# Side-chain changes in a minibinder against a Sphingobacterium lumazine-binding protein

The target was a lumazine-binding protein from Sphingobacterium.

Target sequence: MKTLVKTFVATAMIAISTCSMASVKPEERNLITADLAIDEYVGAMTEGQVANLDRLFTSDFNQKICGKQDLNHSRSEMIEFLKKQKGIKMNCKTTTQIVEELPDYAIAKVTMQFDGFSKTDLITLVKENGAWKISKSVNSYK

Starting binder: MKTDEEFKEEAEKLIEEILKKYGLSEKDAPPVKYKLDKTFSKNIASVLYVSKEMFENDNLDKEKAKKSVSLLIAVLKQ

Predicted complex (target, then binder):
């Protein structure tokens, strides 16, 4: 009767761990779902996939890396970094979980487990003109 | 796209910077086994990515600095 309280947001960690990225147009693809935008982001961050960077981020995108002294990267700094990593696959295990999804807004958690360290990345997605884009990344290391 | 030489140069420079900031020498960084992929660029890119961001973010302490240096050295010996 009184076992109430907190809406469980705890979603199984089974998000999209064994992803096959089926692309309709290899050079260019519409990000018509939040899941597709998340997959594109992870591919850029961990697999050196740089084909859609201009479409992936909002014009006001910003990344914050939390620490003793916060570090912020602009959209252009993020894109420049990712282009320099073109074709390089990182040695990490990645998991993703959609934390919240609304018609035009989503929040996802991306965890990158490296040997020795782990990065948790909370990304905000928005839908602009039918396309999903990343508007914010806030992350920290453990 | 970075070459192997560029990766090695960045790693060696980062090791020097970390050791200097935390008053360490290479002897202070214990040997570690890194789970090697066969591809040098994948291993070094991963360790550089994490270590450089934590260093620039001031998110290292003395123990994390030792671990970062140990991992950087391990991938450079590959």
């Amino acid at each position: 009767m009184k076992t109430l309280v907190k809406t469980f947001v705890a979603t199984a960690m089974i998000a999209i761990s064994t992803c096959s990225m089926a692309s309709v147009k290899p050079e260019e693809r519409n990000l018509i779902t939040a899941d597709l935008a998340i997959d594109e982001y992870v591919g850029a961050m961990t697999e050196g996939q740089v084909a859609n960077l201009d479409r992936l981020f909002t014009s006001d995108f910003n990344q914050k890396i939390c620490g003793k002294q916060d570090l912020n990267h602009s959209r252009s700094e993020m894109i420049e970094f990712l282009k320099k990593q073109k074709g390089i696959k990182m040695n990490c295990k990645t998991t993703t979980q959609i934390v919240e999804e609304l018609p035009d807004y989503a929040i996802a958690k991306v965890t990158m487990q490296f040997d020795g360290f782990s990065k948790t990345d909370l990304i905000t997605l928005v839908k602009e003109n039918g396309a999903w884009k990343i508007s914010k990344s806030v992350n920290s290391y453990k | 796209m970075k070459t192997d030489e560029e990766f090695k140069e960045e790693a060696e420079k980062l090791i020097e910077e970390i050791l200097k900031k935390y008053g360490l020498s290479e002897k202070d960084a214990p040997p570690v086994k890194y789970k090697l992929d066969k591809t040098f660029s994948k291993n070094i890119a991963s360790v550089l990515y994490v270590s450089k961001e934590m260093f620039e973010n001031d998110n290292l302490d003395k123990e994390k600095a030792k671990k970062s240096v140990s991992l950087l050295i391990a991938v450079l010996k590959q």

All structures and binding effects described here were computed, and none was measured.

## 1. N59D and K67R

The binder's loop residue N59 grazed target C66, G67 and Y141, while K67, in helix 3, lay against target G116 and F117 and hydrogen-bonded to the G116 backbone. Mutating both left predicted binding essentially unchanged, and neither mutation was kept. R67 reproduced the lysine's contacts. D59 gained a hydrogen bond to the Y141 backbone, perhaps offset by bonds lost at binder K35 and N57.

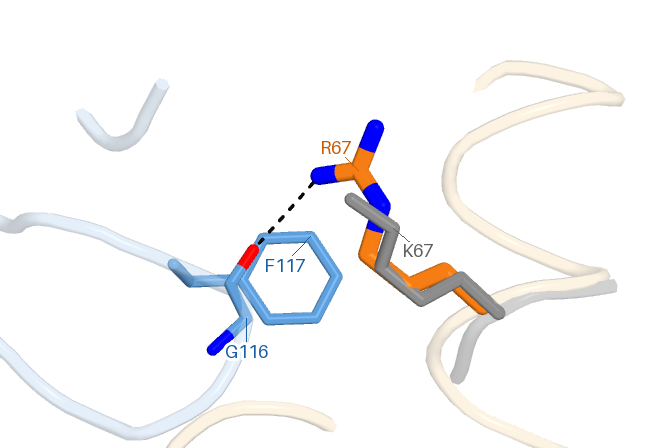
K67R beside target G116 and F117, with the old side chain gray, the new one orange and target residues blue. The close-ups each come from a single predicted structure, whose polar contacts are dashed; the description keeps to bonds found in a majority of the models.

## 2. N57A

N57, in helix 2, touched target I65 and hydrogen-bonded to the backbones of I65, G67 and Q69. Alanine brought a large predicted gain, making this mutant the best design so far. A57 packed against target I65 and L71, and its main chain bonded to those of K68 and Q69. A small nonpolar side chain probably let the helix settle against this loop without burying a polar amide.

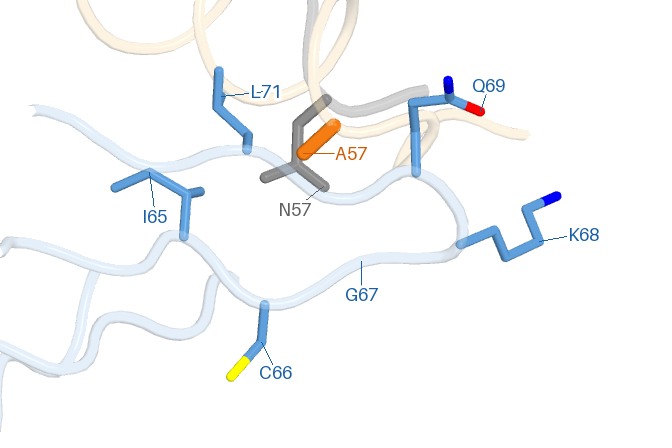
N57A beside target I65, C66, G67, K68, Q69 and L71.

## 3. Y34L and N43L

The binder's loop residue Y34 rested on target D115, and N43, in helix 2, hydrogen-bonded to target N91. Two leucines were predicted to impair binding severely and were discarded. No reliable bound structure emerged. Leucine side chains cannot form hydrogen bonds and may suit this polar patch poorly, but neither mutation was tested alone.

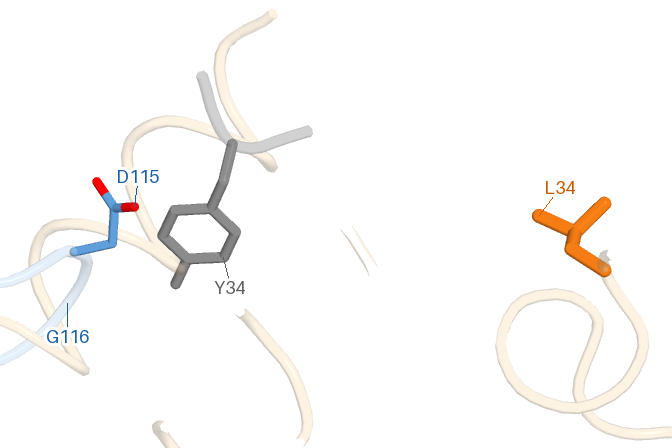
Y34L near target D115 and G116, with the mutant laid onto the earlier design's pose.

## 4. S41K and K42R

In helix 2, S41 only brushed target I88, whereas K42 lay along target K89, M90 and N91. The pair made no appreciable difference to predicted binding and was dropped. K41 remained marginal, and R42 kept the lysine's contacts while adding a hydrogen bond to the M90 backbone. Such a bond may be worth little where water can compete for it.

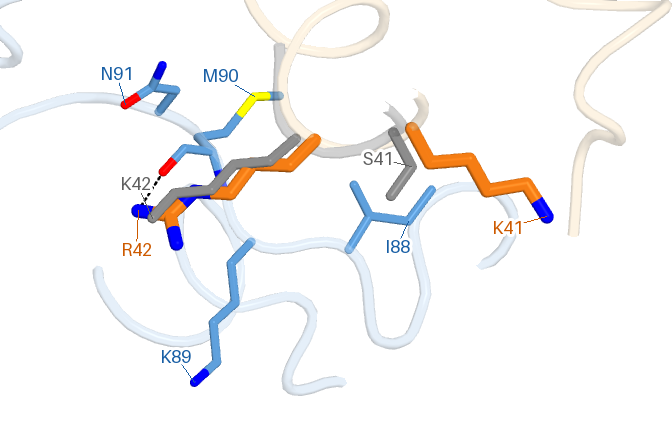
K42R and S41K beside target I88, K89, M90 and N91.

## 5. E53Q and A57N

E53, in helix 2, packed against target I65 and Y141, hydrogen-bonded to Y141 and formed a salt bridge with K119. A57 met target I65 and L71. The double mutant suffered a large predicted loss and was set aside. Q53 retained the Y141 bond but lost the salt bridge, and N57 touched G67 instead of I65. Because A57N reversed the gain of mutant 2, it could account for much of the loss, leaving the cost of E53Q uncertain.

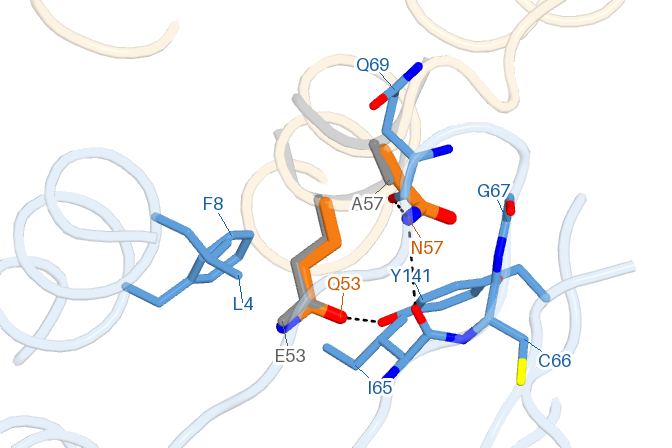
A57N and E53Q with target L4, F8, I65, C66, G67, Q69 and Y141, the old binder laid onto the new pose.

## 6. A57L and L71F

Binder A57 sat against target I65 and L71, and the binder's own L71, in helix 3, against target D115 and F117. Enlarging both was predicted to impair binding greatly, so neither change was retained. L57 additionally reached target G67, D70 and Y141, and F71 reached G116, but binder K64 lost F117. The extra contacts may have reflected crowding, although the two mutations could not be separated.

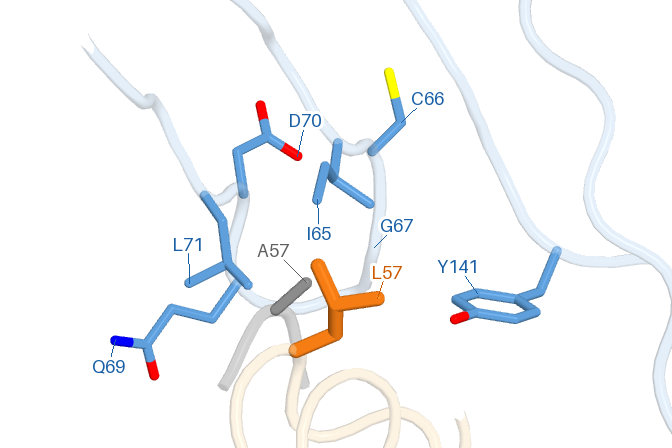
A57L among target I65, C66, G67, Q69, D70, L71 and Y141.

## 7. S68A

S68, in helix 3, made only glancing contact with target F117. Predicted binding held steady with alanine, and the serine stayed. A68 did pack against the aromatic ring, but the added contact was apparently too small to matter by itself.

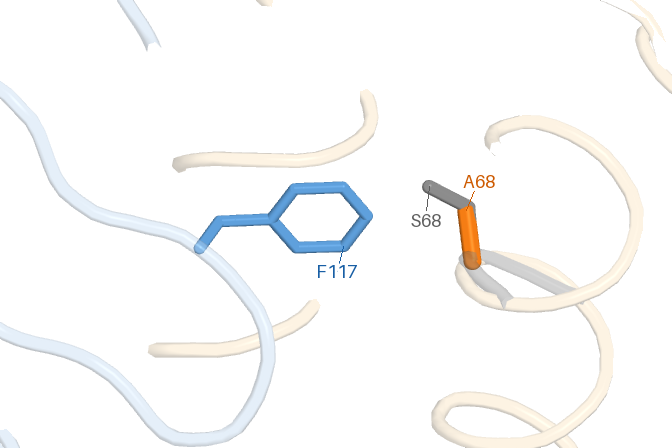
S68A beside target F117.

## 8. L71M

Binder L71 packed against target D115 and F117. Methionine was neutral for predicted binding and was not adopted. It touched the same residues, suggesting that a flexible hydrophobic side chain of similar size could stand in for leucine.

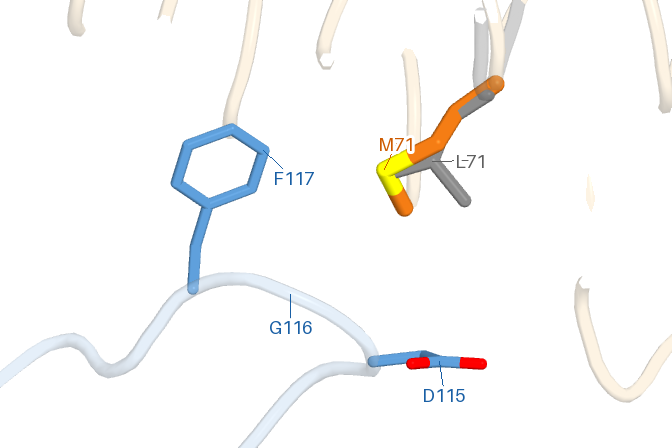
L71M beside target D115, G116 and F117.

## 9. K2L

K2, in the binder's N-terminal loop, shared a main-chain hydrogen bond with target K84. Leucine produced a clear predicted loss and was rejected. L2 had no stable target contact, and binder Y49 no longer packed against target K119. Since a main-chain bond does not require lysine, the contacts left the cause unclear.

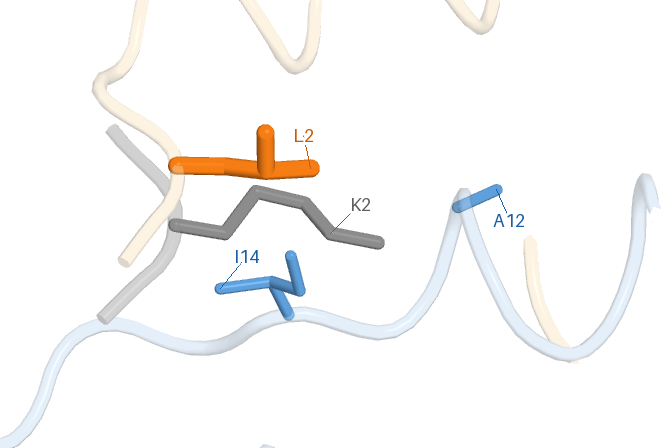
K2L with target A12 and I14, the old binder laid onto the new pose.

## 10. A57F

The methyl group of binder A57 lay against target I65 and L71. Phenylalanine was predicted to impair binding drastically, and alanine remained. The mutant could not be placed on the target with confidence. Together with the asparagine and leucine results, this suggested that the site had room only for a small side chain.

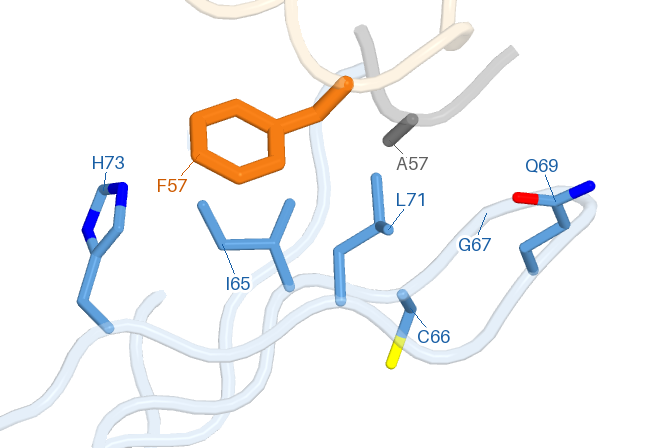
A57F with target I65, C66, G67, Q69, L71 and H73.

## 11. E53Y and E56D

Binder E53 contacted target I65, K119 and Y141, while E56, in the same helix, touched target L71. A large predicted loss followed, and both mutations were abandoned. D56 kept its contact. Y53 reached target H73 but lost the salt bridge and the Y141 hydrogen bond. Binder Y49 also stopped packing against F114 and K119, and A57 against I65. The bulky ring may have disturbed its neighbors, though E56D could have contributed.

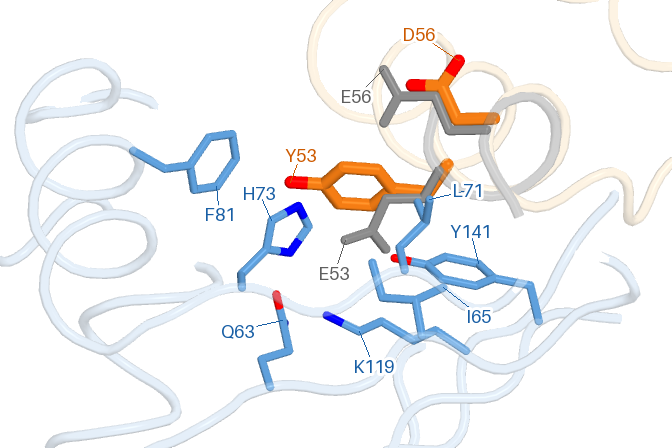
E53Y and E56D with target Q63, I65, L71, H73, F81, K119 and Y141.

## 12. F7I, K42R and L71V

Binder F7, in helix 1, rested on target I88, K42 on K89 to N91, and L71 on D115 and F117. This mutant was predicted to bind far more weakly and was not kept. R42 bonded to the M90 backbone, as in the neutral mutant 4, but neither I7 nor V71 held a steady contact. Shortening one or both hydrophobic side chains was the likelier cause.

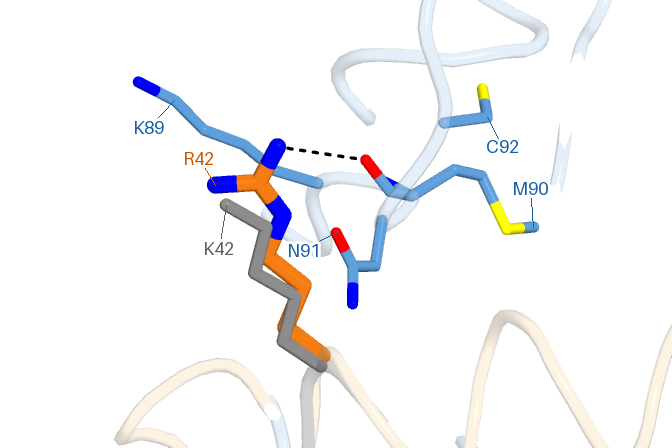
K42R with target K89, M90, N91 and C92, the old binder laid onto the new pose.

## 13. F7Q and L71V

Binder F7 covered target I88, and binder L71 met target D115 and F117. Their replacement gave a large predicted loss and was discarded. Q7 lost hold of I88, and V71 merely grazed D115. Valine seemed too short to reach F117, but position 7 had changed in both valine mutants, so the blame could not be assigned.

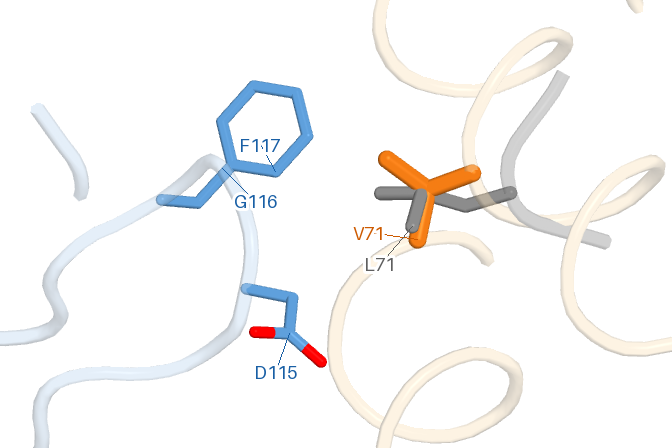
L71V beside target D115, G116 and F117.

## 14. K42G and E53I

Binder K42 ran along target K89 to N91, and E53 paired with target K119 while touching I65 and Y141. The combination was predicted to improve binding and became the best design so far. G42 barely met the target. I53 still packed against I65 and Y141, without the polar bonds, so the salt bridge was not indispensable. Binder Y34 gained packing and a hydrogen bond with target N91, possibly using space vacated by the lysine. Neither mutation was isolated.

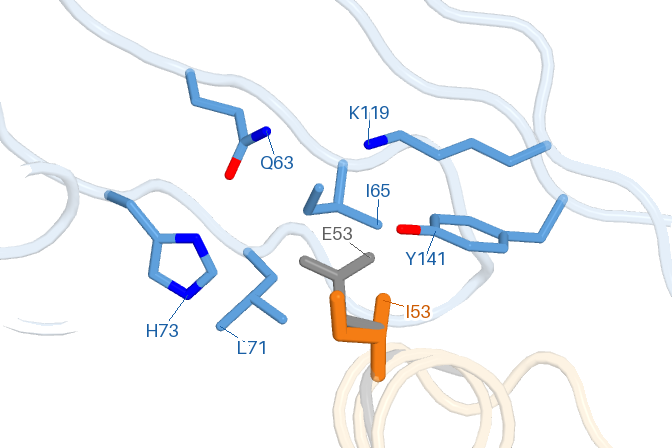
E53I among target Q63, I65, L71, H73, K119 and Y141.

## 15. F7Y

The ring of binder F7 lay on target I88. Tyrosine caused no meaningful shift in predicted binding and was not carried forward. Y7 preserved the packing, suggesting that either aromatic residue served here.

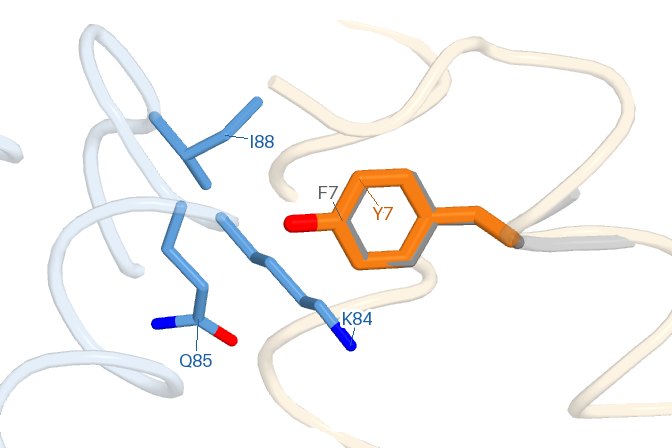
F7Y near target K84, Q85 and I88.

## 16. S41K

Binder S41 scarcely reached target I88. With lysine, predicted binding stayed level, and the best design so far stood. K41 now packed against I88, presumably through its hydrocarbon stem, but lost packing at binder M1 and Y34 may have cancelled any benefit.

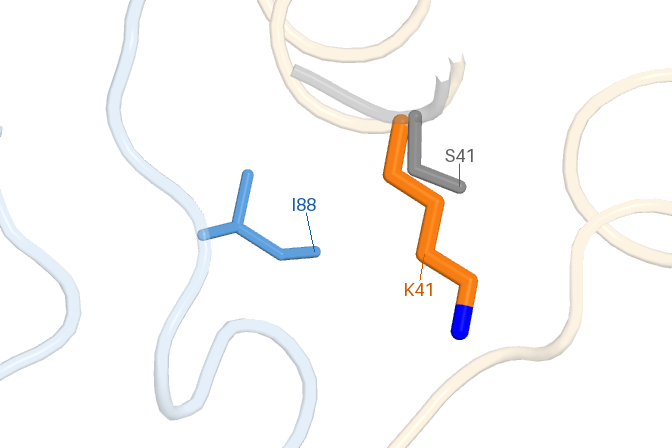
S41K beside target I88.

## 17. M1D and L71K

The binder's terminal M1 touched target K86, and its L71 touched target D115 and F117. Charging both positions was predicted to impair binding sharply, and the mutant was dropped. No trustworthy complex was obtained. Lysine might have paired with D115, but placing a charge against F117 was plausibly costly. The share due to M1D was unknown.

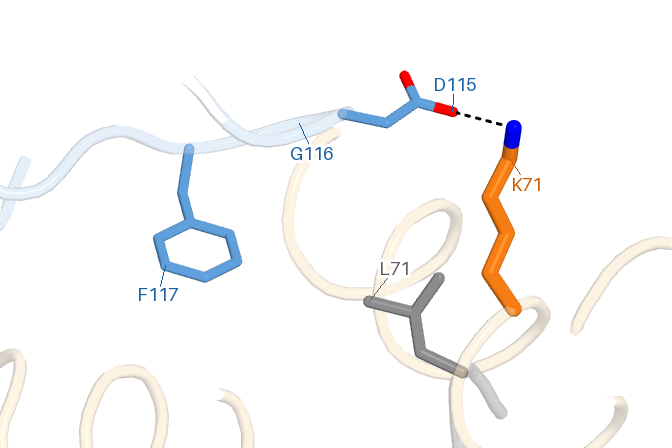
L71K with target D115, G116 and F117.

## 18. F7Y and S41K

Binder F7 packed against target I88, which S41 only skimmed. Combined, the mutations yielded neither a predicted gain nor a loss, and were not retained. Both new side chains touched I88, and Y7 hydrogen-bonded to target Q85, while binder K2 stopped packing against K84. Contacts in this region appeared to trade against one another.

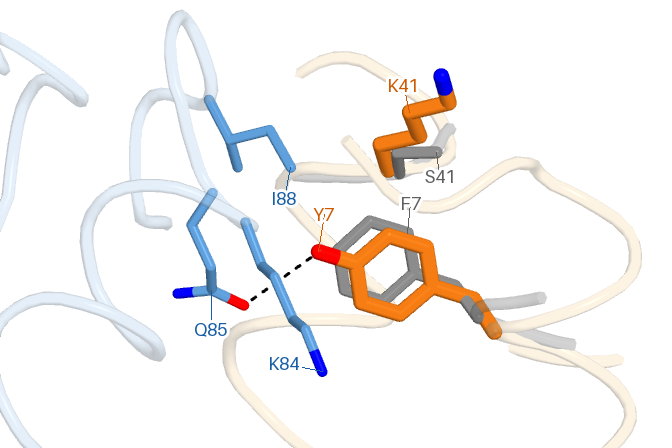
F7Y and S41K near target K84, Q85 and I88.

## 19. S41K, I53E and S68A

Binder S41 and S68 lightly touched target I88 and F117, respectively, and I53 packed against I65 and Y141. Together these mutations gave a clear predicted gain, and all were kept. K41 packed against I88 and A68 against F117, while E53 recovered the K119 salt bridge and the Y141 hydrogen bond. S41K and S68A had each been neutral alone, which pointed toward the restored glutamate, although a joint effect remained possible.

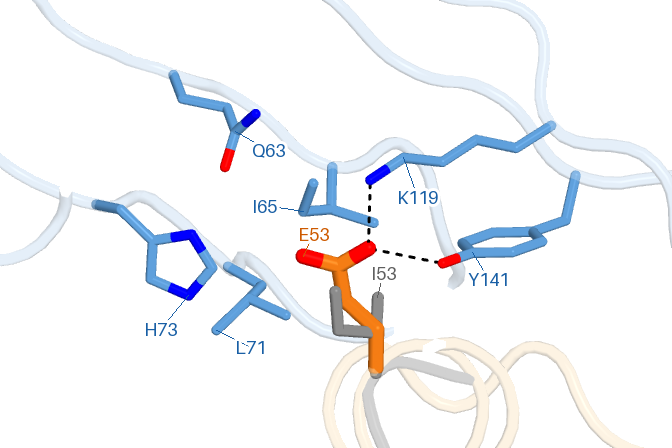
I53E among target Q63, I65, L71, H73, K119 and Y141.

## The final design and the target's preferences

Mutant 19 was the best design overall. It differed from the start by S41K, K42G, N57A and S68A, and was predicted to bind far better, with a confidently modelled interface.

Final binder: MKTDEEFKEEAEKLIEEILKKYGLSEKDAPPVKYKLDKTFKGNIASVLYVSKEMFEADNLDKEKAKKAVSLLIAVLKQ

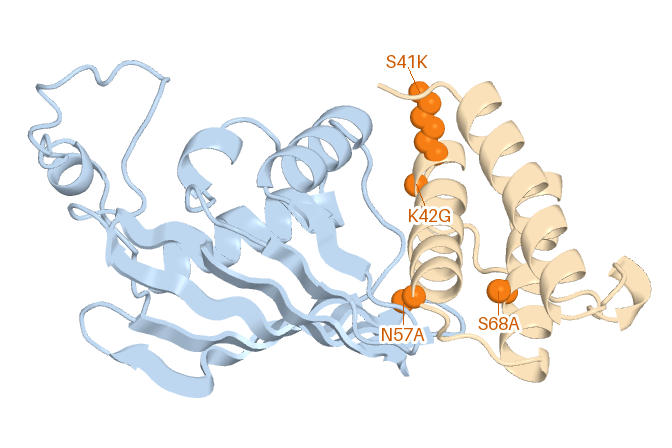
The final complex, with the target pale blue, the binder pale orange and side chains that differ from the start as orange spheres.

Binder helix 2 carried the center of the modelled interface. Its S46, Y49, V50 and M54, never mutated, together covered target F81, M90, F114, F117 and Y141. The predictions most clearly favored alanine at binder position 57, against target I65 and L71. At position 53 they leaned toward glutamate, facing target K119 and Y141, although isoleucine was accommodated alongside G42.

Around this center, the predictions favored leucine or methionine at binder position 71 against target F117, an aromatic ring at position 7 against I88, and retention of K2 and of the polar Y34 and N43 near N91. Binder positions 41, 42 and 68 were more permissive.

The predictions argued against larger residues at position 57 and leucine at position 2. On the weaker evidence of combined mutations, they also disfavored tyrosine at 53, nonaromatic residues at 7, and short, aromatic or charged residues at 71. Added contacts alone often brought no predicted benefit, and the largest predicted gain came from making a side chain smaller.